The target was a HIT (histidine triad) family protein from Bacilli, or possibly one domain of it.

Target sequence: MACIFCQPQPYVLENELAAAFYDLHPVSPGHLLIIPKAHYATYFDVPETTRTAMLTLLDQAKVMLDEARHPDGYNIGINVDAAAGQTVMHCHIHLIPRYHGDVPNPAGGIRKMLPHEAQ

The site consisted mostly of loops, around target residues 7–10, 23–31 and 99–102, with Tyr22 on a strand and Ile4 and Arg69 on helices.

The binder was a 92-residue minibinder, starting from this sequence: GESVAQLLLNFALQNMPLKEWREAKKKMYELSDEEIMEIVEKVAKKHWTVKLLKNLYNVLYLFVPEKDKKTLEEYYKILRKVVEEGERERNQ

Co-folded model of the target and the binder:
């Protein structure tokens, strides 16, 4: 079965080695995915030059989202393998804009992905 | 759960300011698919290119269940026409 992220996506930003497009199921306004154009299953499979291109695009995406939506913050994350919730086996960085009041208690951020707060 | 119209609205909302995004997300589960598509058409005409629409369609075609593919094709035909008109108007 062909990788869905290897197919042309509705990119909003791209450079030679990386591209960005909006998540089809955004958790917040402006939720972007940043991917390598070539197929690598996980972040740890991605060559250094491609990682650099992805991070350059990430910075560019932040500027775009700042101008368009004025978020109050961001979460940036990568799910690596099924145990961490990766469902598409093509590396993708989540860039998730955050807005004051979008949840009652945002403190802890990424730590809350596991339901035990003392974790 | 999401209808094809709701998936398309999620993408169209990304062209809206935050206030409009929040209002539309709040209303999307109260609106009919026809009402949703009216919103999508207006946003797509103003903001989308034919290239973007084609890529979105191809991805959604692989993503949606078989039962929804005919509906997606019908919406694509409508959206293609309005996006072509909008892109042409912006390029004048």

All structures and changes in binding came from computation, not from measurement. Each round made one substitution in the binder, working from the best design so far.

## Round 1: Asn55Trp

Asn55, on binder helix 4, lay against target Pro8, Gln9 and Pro10 and hydrogen-bonded to the Gln9 backbone. With tryptophan there, computed binding went down sharply. The binder could not be placed reliably, probably because the bulky indole neither fitted this loop nor replaced the amide's hydrogen bond.

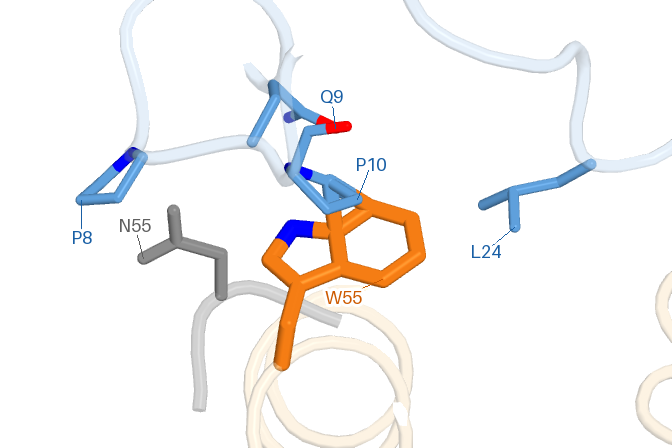
Asn55Trp beside target Pro8, Gln9 and Pro10, with the old side chain gray, the new one orange and target residues blue. Throughout, dashed lines are the polar contacts of just the one model drawn; the discussion ignores those that don't recur across predictions.

## Round 2: Val59Gln

One turn along, binder Val59 touched target Ile4 and Gln9. The glutamine variant scored below the starting design. Its position on the target was uncertain; a longer, polar side chain may have been a poor partner for Ile4.

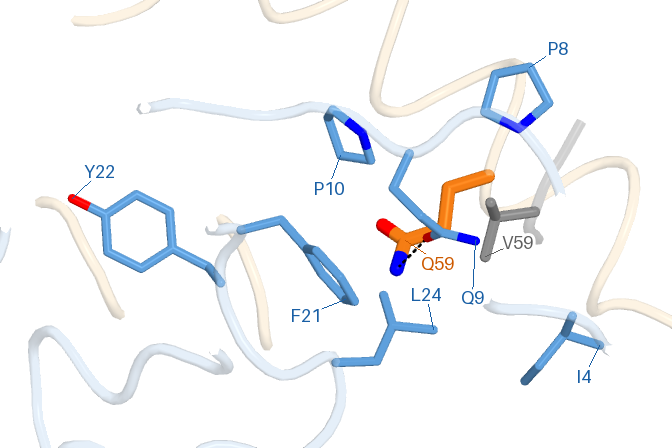
Val59Gln among target Ile4, Gln9 and their neighbours.

## Round 3: Leu62Pro

Leu62, also on binder helix 4, only grazed target Gln7. Proline was predicted to diminish binding greatly, and no dependable complex emerged. Proline lacks the backbone NH that a helix uses for hydrogen bonding, so a distorted helix was a likelier cause than the loss of that marginal contact.

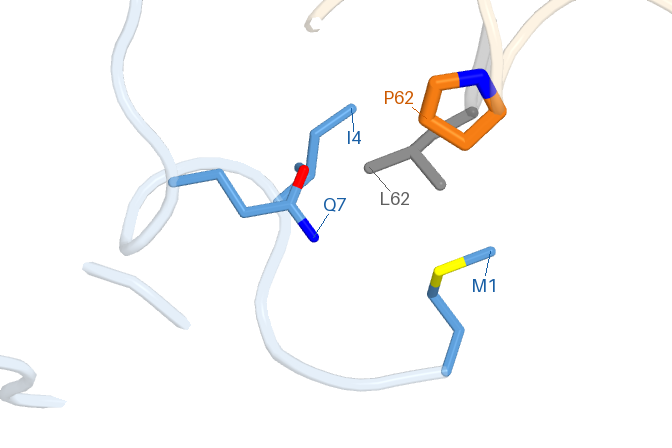
Leu62Pro near target Met1, Ile4 and Gln7.

## Round 4: Met16Asp

Met16, in a binder loop, hydrogen-bonded through its backbone to target Arg69. The modelled interaction got weaker with aspartate, and the docking became uncertain. Aspartate has the same backbone atoms, so the old contact did not explain this, although the loop may have changed shape.

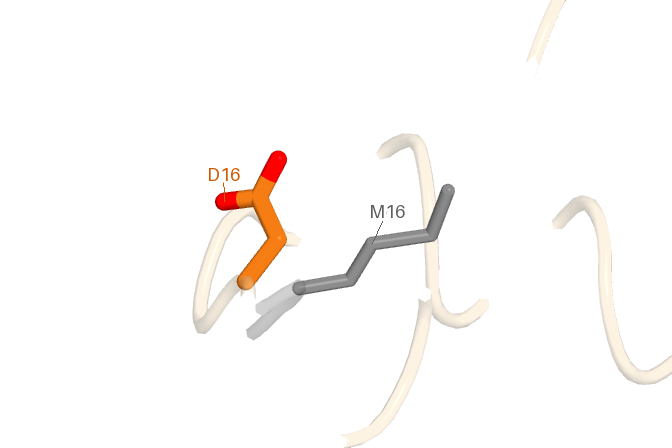
Met16Asp, with no target residue close enough to draw.

## Round 5: Leu52Ile

Leu52, on binder helix 4, rested on target Pro10. Isoleucine left computed binding about the same and was not kept. It only brushed Pro10, while binder Asn10 gained a hydrogen bond to the backbone of target Leu24. The position seemed to tolerate either hydrophobic isomer.

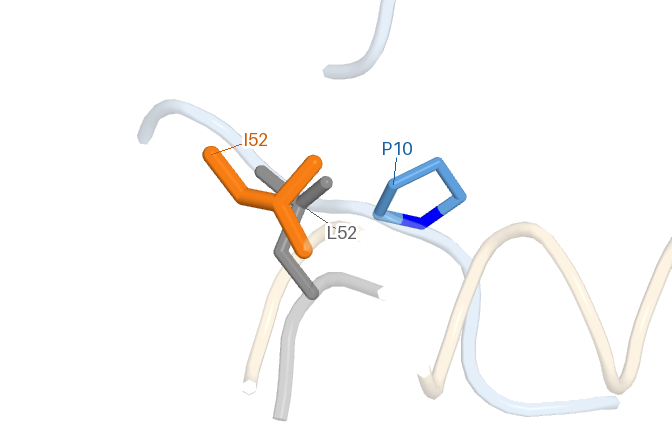
Leu52Ile beside target Pro10.

## Round 6: Leu60Glu

Binder Leu60, on helix 4, made a hydrophobic contact with target Leu24. The glutamate variant was expected to be a weaker binder. It had no clear binding arrangement, plausibly because a carboxylate loses water against leucine and gains no polar partner in return.

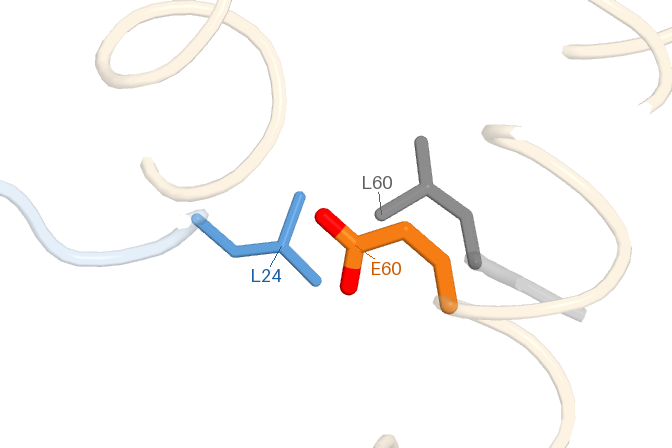
Leu60Glu beside target Leu24.

## Round 7: Trp21Lys

Trp21, on binder helix 2, covered target Ser28 and Pro29. Computed binding went down with lysine, and the new contacts could not be read with confidence. A flexible, charged chain probably could not replace the flat ring face that packs well against proline.

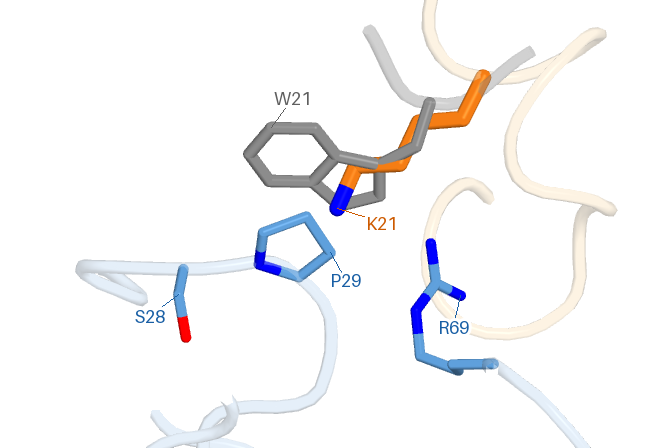
Trp21Lys with target Ser28, Pro29 and Arg69.

## Round 8: Pro17Trp

Binder Pro17, in the loop before helix 2, made only glancing contact with target Arg69. Tryptophan scored below it and left the binder's placement unsettled. Proline's rigidity may have helped shape the loop, though the contacts offered no direct explanation.

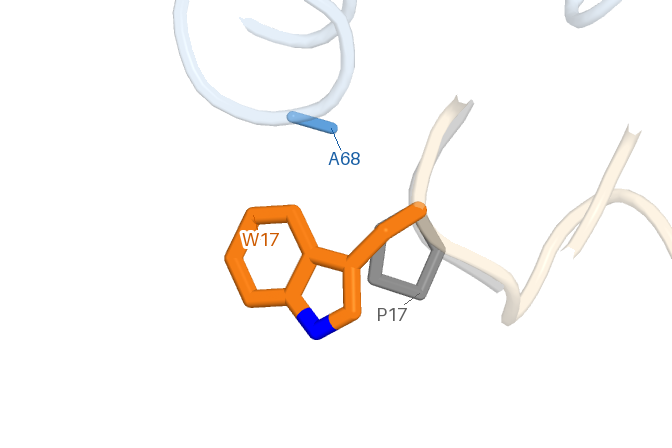
Pro17Trp laid onto the earlier design's pose, near target Ala68.

## Round 9: Thr71Glu

Thr71, on binder helix 5, had no consistent contact with the target. The modelled interaction was essentially unchanged by glutamate, which likewise found no steady partner, presumably because it lay outside the interface. The starting design remained the best so far.

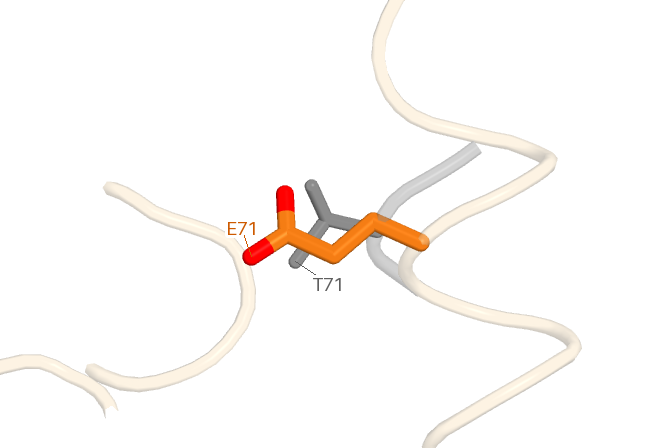
Thr71Glu, with no target residue near enough to show.

## Round 10: Phe63Leu

Phe63, on binder helix 4, leaned on target His25. Leucine was predicted to boost binding and was carried forward. Leu63 met target Ile4 instead, as did the neighbouring binder Leu62. The smaller side chain may have let this part of the helix settle against a hydrophobic partner.

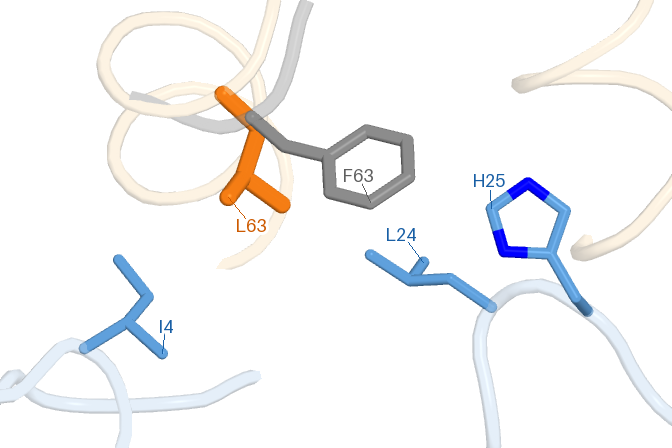
Phe63Leu with target Ile4, Leu24 and His25.

## Round 11: Asn55Trp with Leu63

In the Leu63 design, binder Asn55 still touched target Pro8, Gln9 and Pro10 and bonded to the Gln9 backbone. The tryptophan variant scored far below the best design so far. Again no trustworthy complex resulted, suggesting that the change at position 63 had made no room for an indole here.

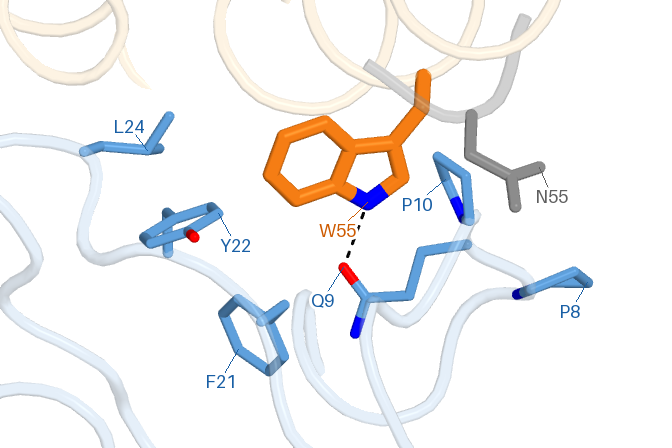
Asn55Trp with target Pro8, Gln9, Pro10 and Tyr22.

## Round 12: Leu56Phe

Leu56, on binder helix 4, sat against target Pro10. Phenylalanine made the modelled interaction weaker. Yet the ring kept Pro10 and reached target Leu24, while binder Leu7 and Trp21 picked up target Leu24 and Pro26, respectively. These added contacts did not explain the decline; perhaps the larger ring fitted only with strain.

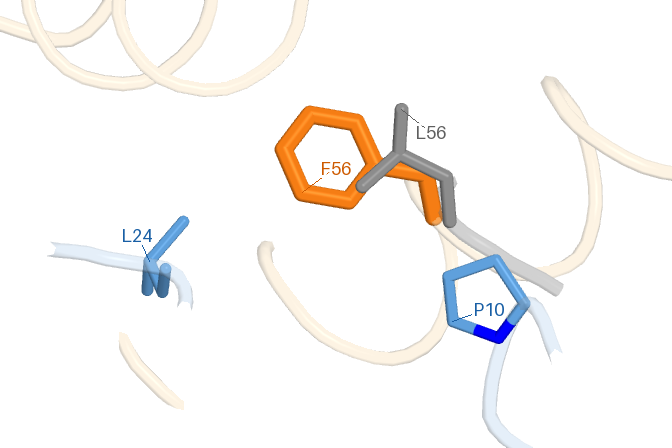
Leu56Phe beside target Pro10 and Leu24.

## Round 13: Gln14Asn

Gln14, on binder helix 1, touched target Tyr22 and Pro26, hydrogen-bonded to the Gly30 backbone, and bonded through its own backbone to Arg69. With asparagine, computed binding went up markedly, and the substitution joined Leu63.

Asn14 kept those contacts, nestled against target Gly30 and added hydrogen bonds to the Asp23 and His31 backbones. Binder Asn10, Phe11 and Leu18 gained contacts with target His25, Leu24 and Asp102, respectively, while binder Leu7 lost His25 and Met16 lost its bond to Arg69. Shortening the side chain by one methylene apparently placed the amide where the target loop's backbone could engage it more fully.

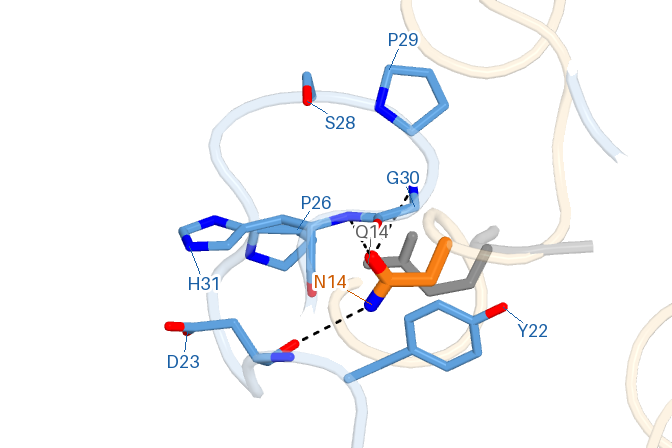
Gln14Asn among target Tyr22, Asp23, Pro26, Gly30 and His31.

## Round 14: Asn55Gln

Binder Asn55 now touched target Gln9 and Pro10, still bonding to the Gln9 backbone. Lengthening it to glutamine was predicted to diminish binding. Only its Pro10 contact survived. Binder Phe11 also lost target Pro10 and Tyr22, and binder Asn14 its packing against Gly30, although binder Arg22 reached target Asp102. Together with the tryptophan results, this suggested that the position needed a short hydrogen-bonding side chain.

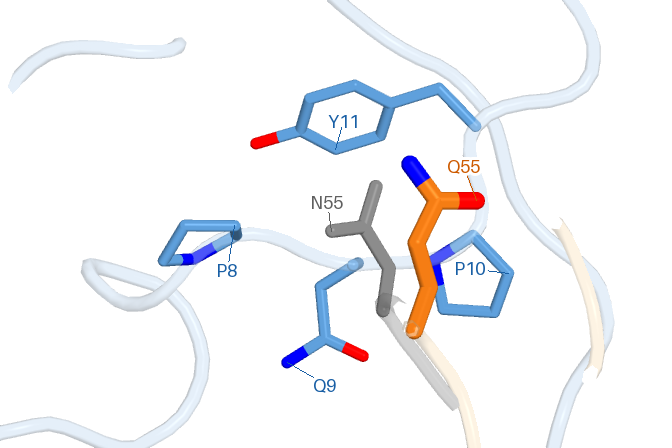
Asn55Gln beside target Pro8, Gln9, Pro10 and Tyr11.

## Round 15: Phe11Ser

Phe11, on binder helix 1, bridged target Pro10, Tyr22 and Leu24. The serine variant was expected to be a much weaker binder. Ser11 scarcely reached Leu24, and nearby contacts shifted: binder Asn14 lost its bond to target Asp23, and binder Glu2 and Asn10 stopped packing against target His25. New hydrogen bonds from binder Asn10 and Met16 seemingly could not compensate for removing a large hydrophobic ring.

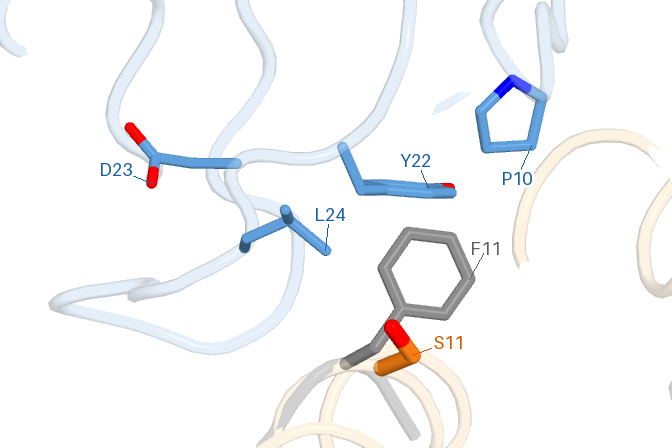
Phe11Ser with target Pro10, Tyr22, Asp23 and Leu24.

## Round 16: Asn15Phe

Asn15, on binder helix 1, only skimmed target Arg69. The modelled interaction got stronger with phenylalanine, which was kept. Phe15 lay against target Tyr22, and this aromatic contact probably outweighed a local cost: binder Asn14 lost its packing and side-chain hydrogen bond with target Gly30, though their backbones were bonded.

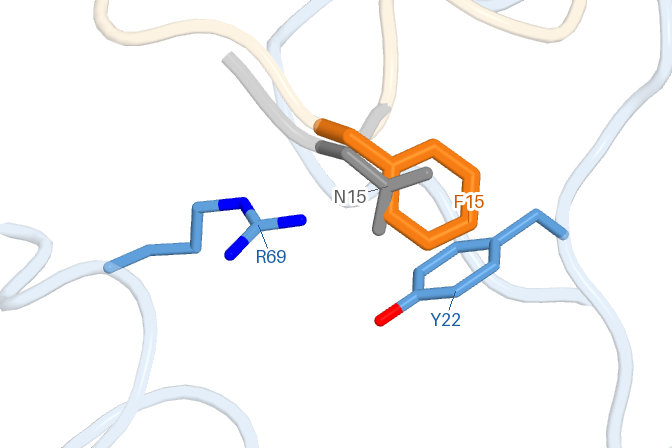
Asn15Phe with target Tyr22 and Arg69.

## Round 17: Asn14Met

Binder Asn14 touched target Tyr22 and Pro26, bonded to the Asp23 and His31 backbones, and used its own backbone to bond with Gly30 and Arg69. Methionine sent computed binding down steeply. It contacted target Tyr22, Pro26, Pro29 and Gly30, but kept only the hydrogen bond to Arg69. Extra packing apparently could not replace a well-placed amide, consistent with asparagine's advantage over the longer glutamine.

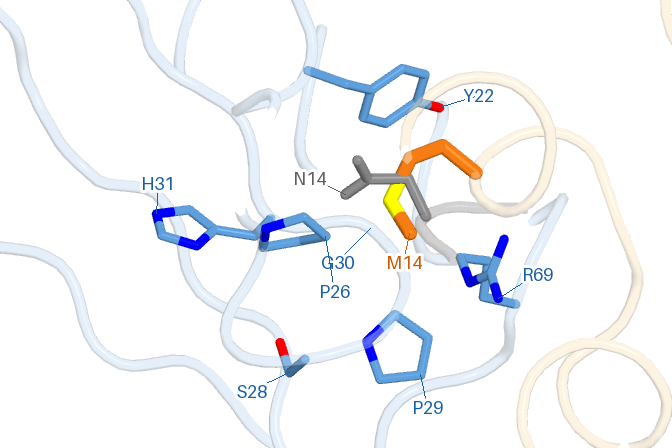
Asn14Met among target Tyr22, Pro26, Pro29, Gly30 and His31.

## Round 18: Leu18Val

Leu18, on binder helix 2, spanned target Pro29 and Asp102. The valine variant scored below the best design so far. Val18 kept Pro29 but traded Asp102 for target Tyr99. Binder Trp21 lost target Pro26, and binder Arg22 lost its hydrogen bond to the backbone of target Gly101. Valine, shorter and less suited to helices, may have shifted how helix 2 sat.

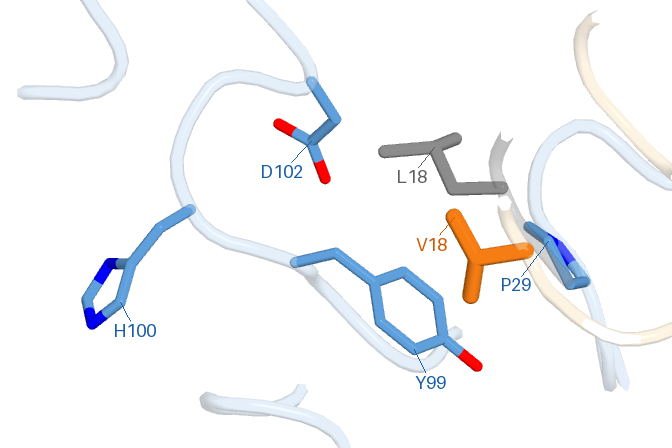
Leu18Val with target Pro29, Tyr99, His100 and Asp102.

## The final design

The best design overall combined Phe63Leu, Gln14Asn and Asn15Phe, and was expected to be a much stronger binder than the start.

Final sequence: GESVAQLLLNFALNFMPLKEWREAKKKMYELSDEEIMEIVEKVAKKHWTVKLLKNLYNVLYLLVPEKDKKTLEEYYKILRKVVEEGERERNQ

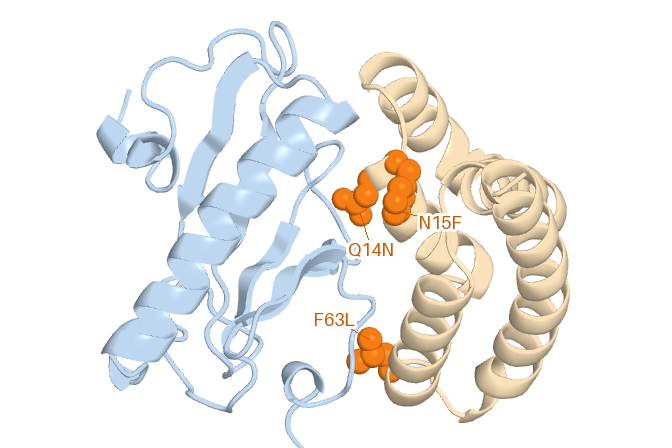
The final complex, with the target pale blue, the binder pale orange and the side chains that differ from the start as orange spheres.

## What the predictions favored

The predictions favored short amides where the binder met the backbone of target loops: Asn14 against Asp23 and His31, and Asn55 against Gln9. Even glutamine scored below asparagine at both positions.

Around these, they favored aromatic side chains: binder Phe11 across target Pro10, Tyr22 and Leu24, Phe15 on Tyr22, and Trp21 along target residues 26–29. Aliphatic side chains suited the rest, with binder Leu18 on target Pro29, Leu52 and Leu56 on Pro10, Leu60 on Leu24, and Val59, Leu62 and Leu63 around Ile4.

They disfavored polar or charged replacements at binder positions 11, 21, 59 and 60, large rings at 55, 56 and 63, valine at 18, proline within helix 4, and the loop substitutions tried at 16 and 17. Side-chain length and chemistry were better guides to predicted binding than added contacts alone.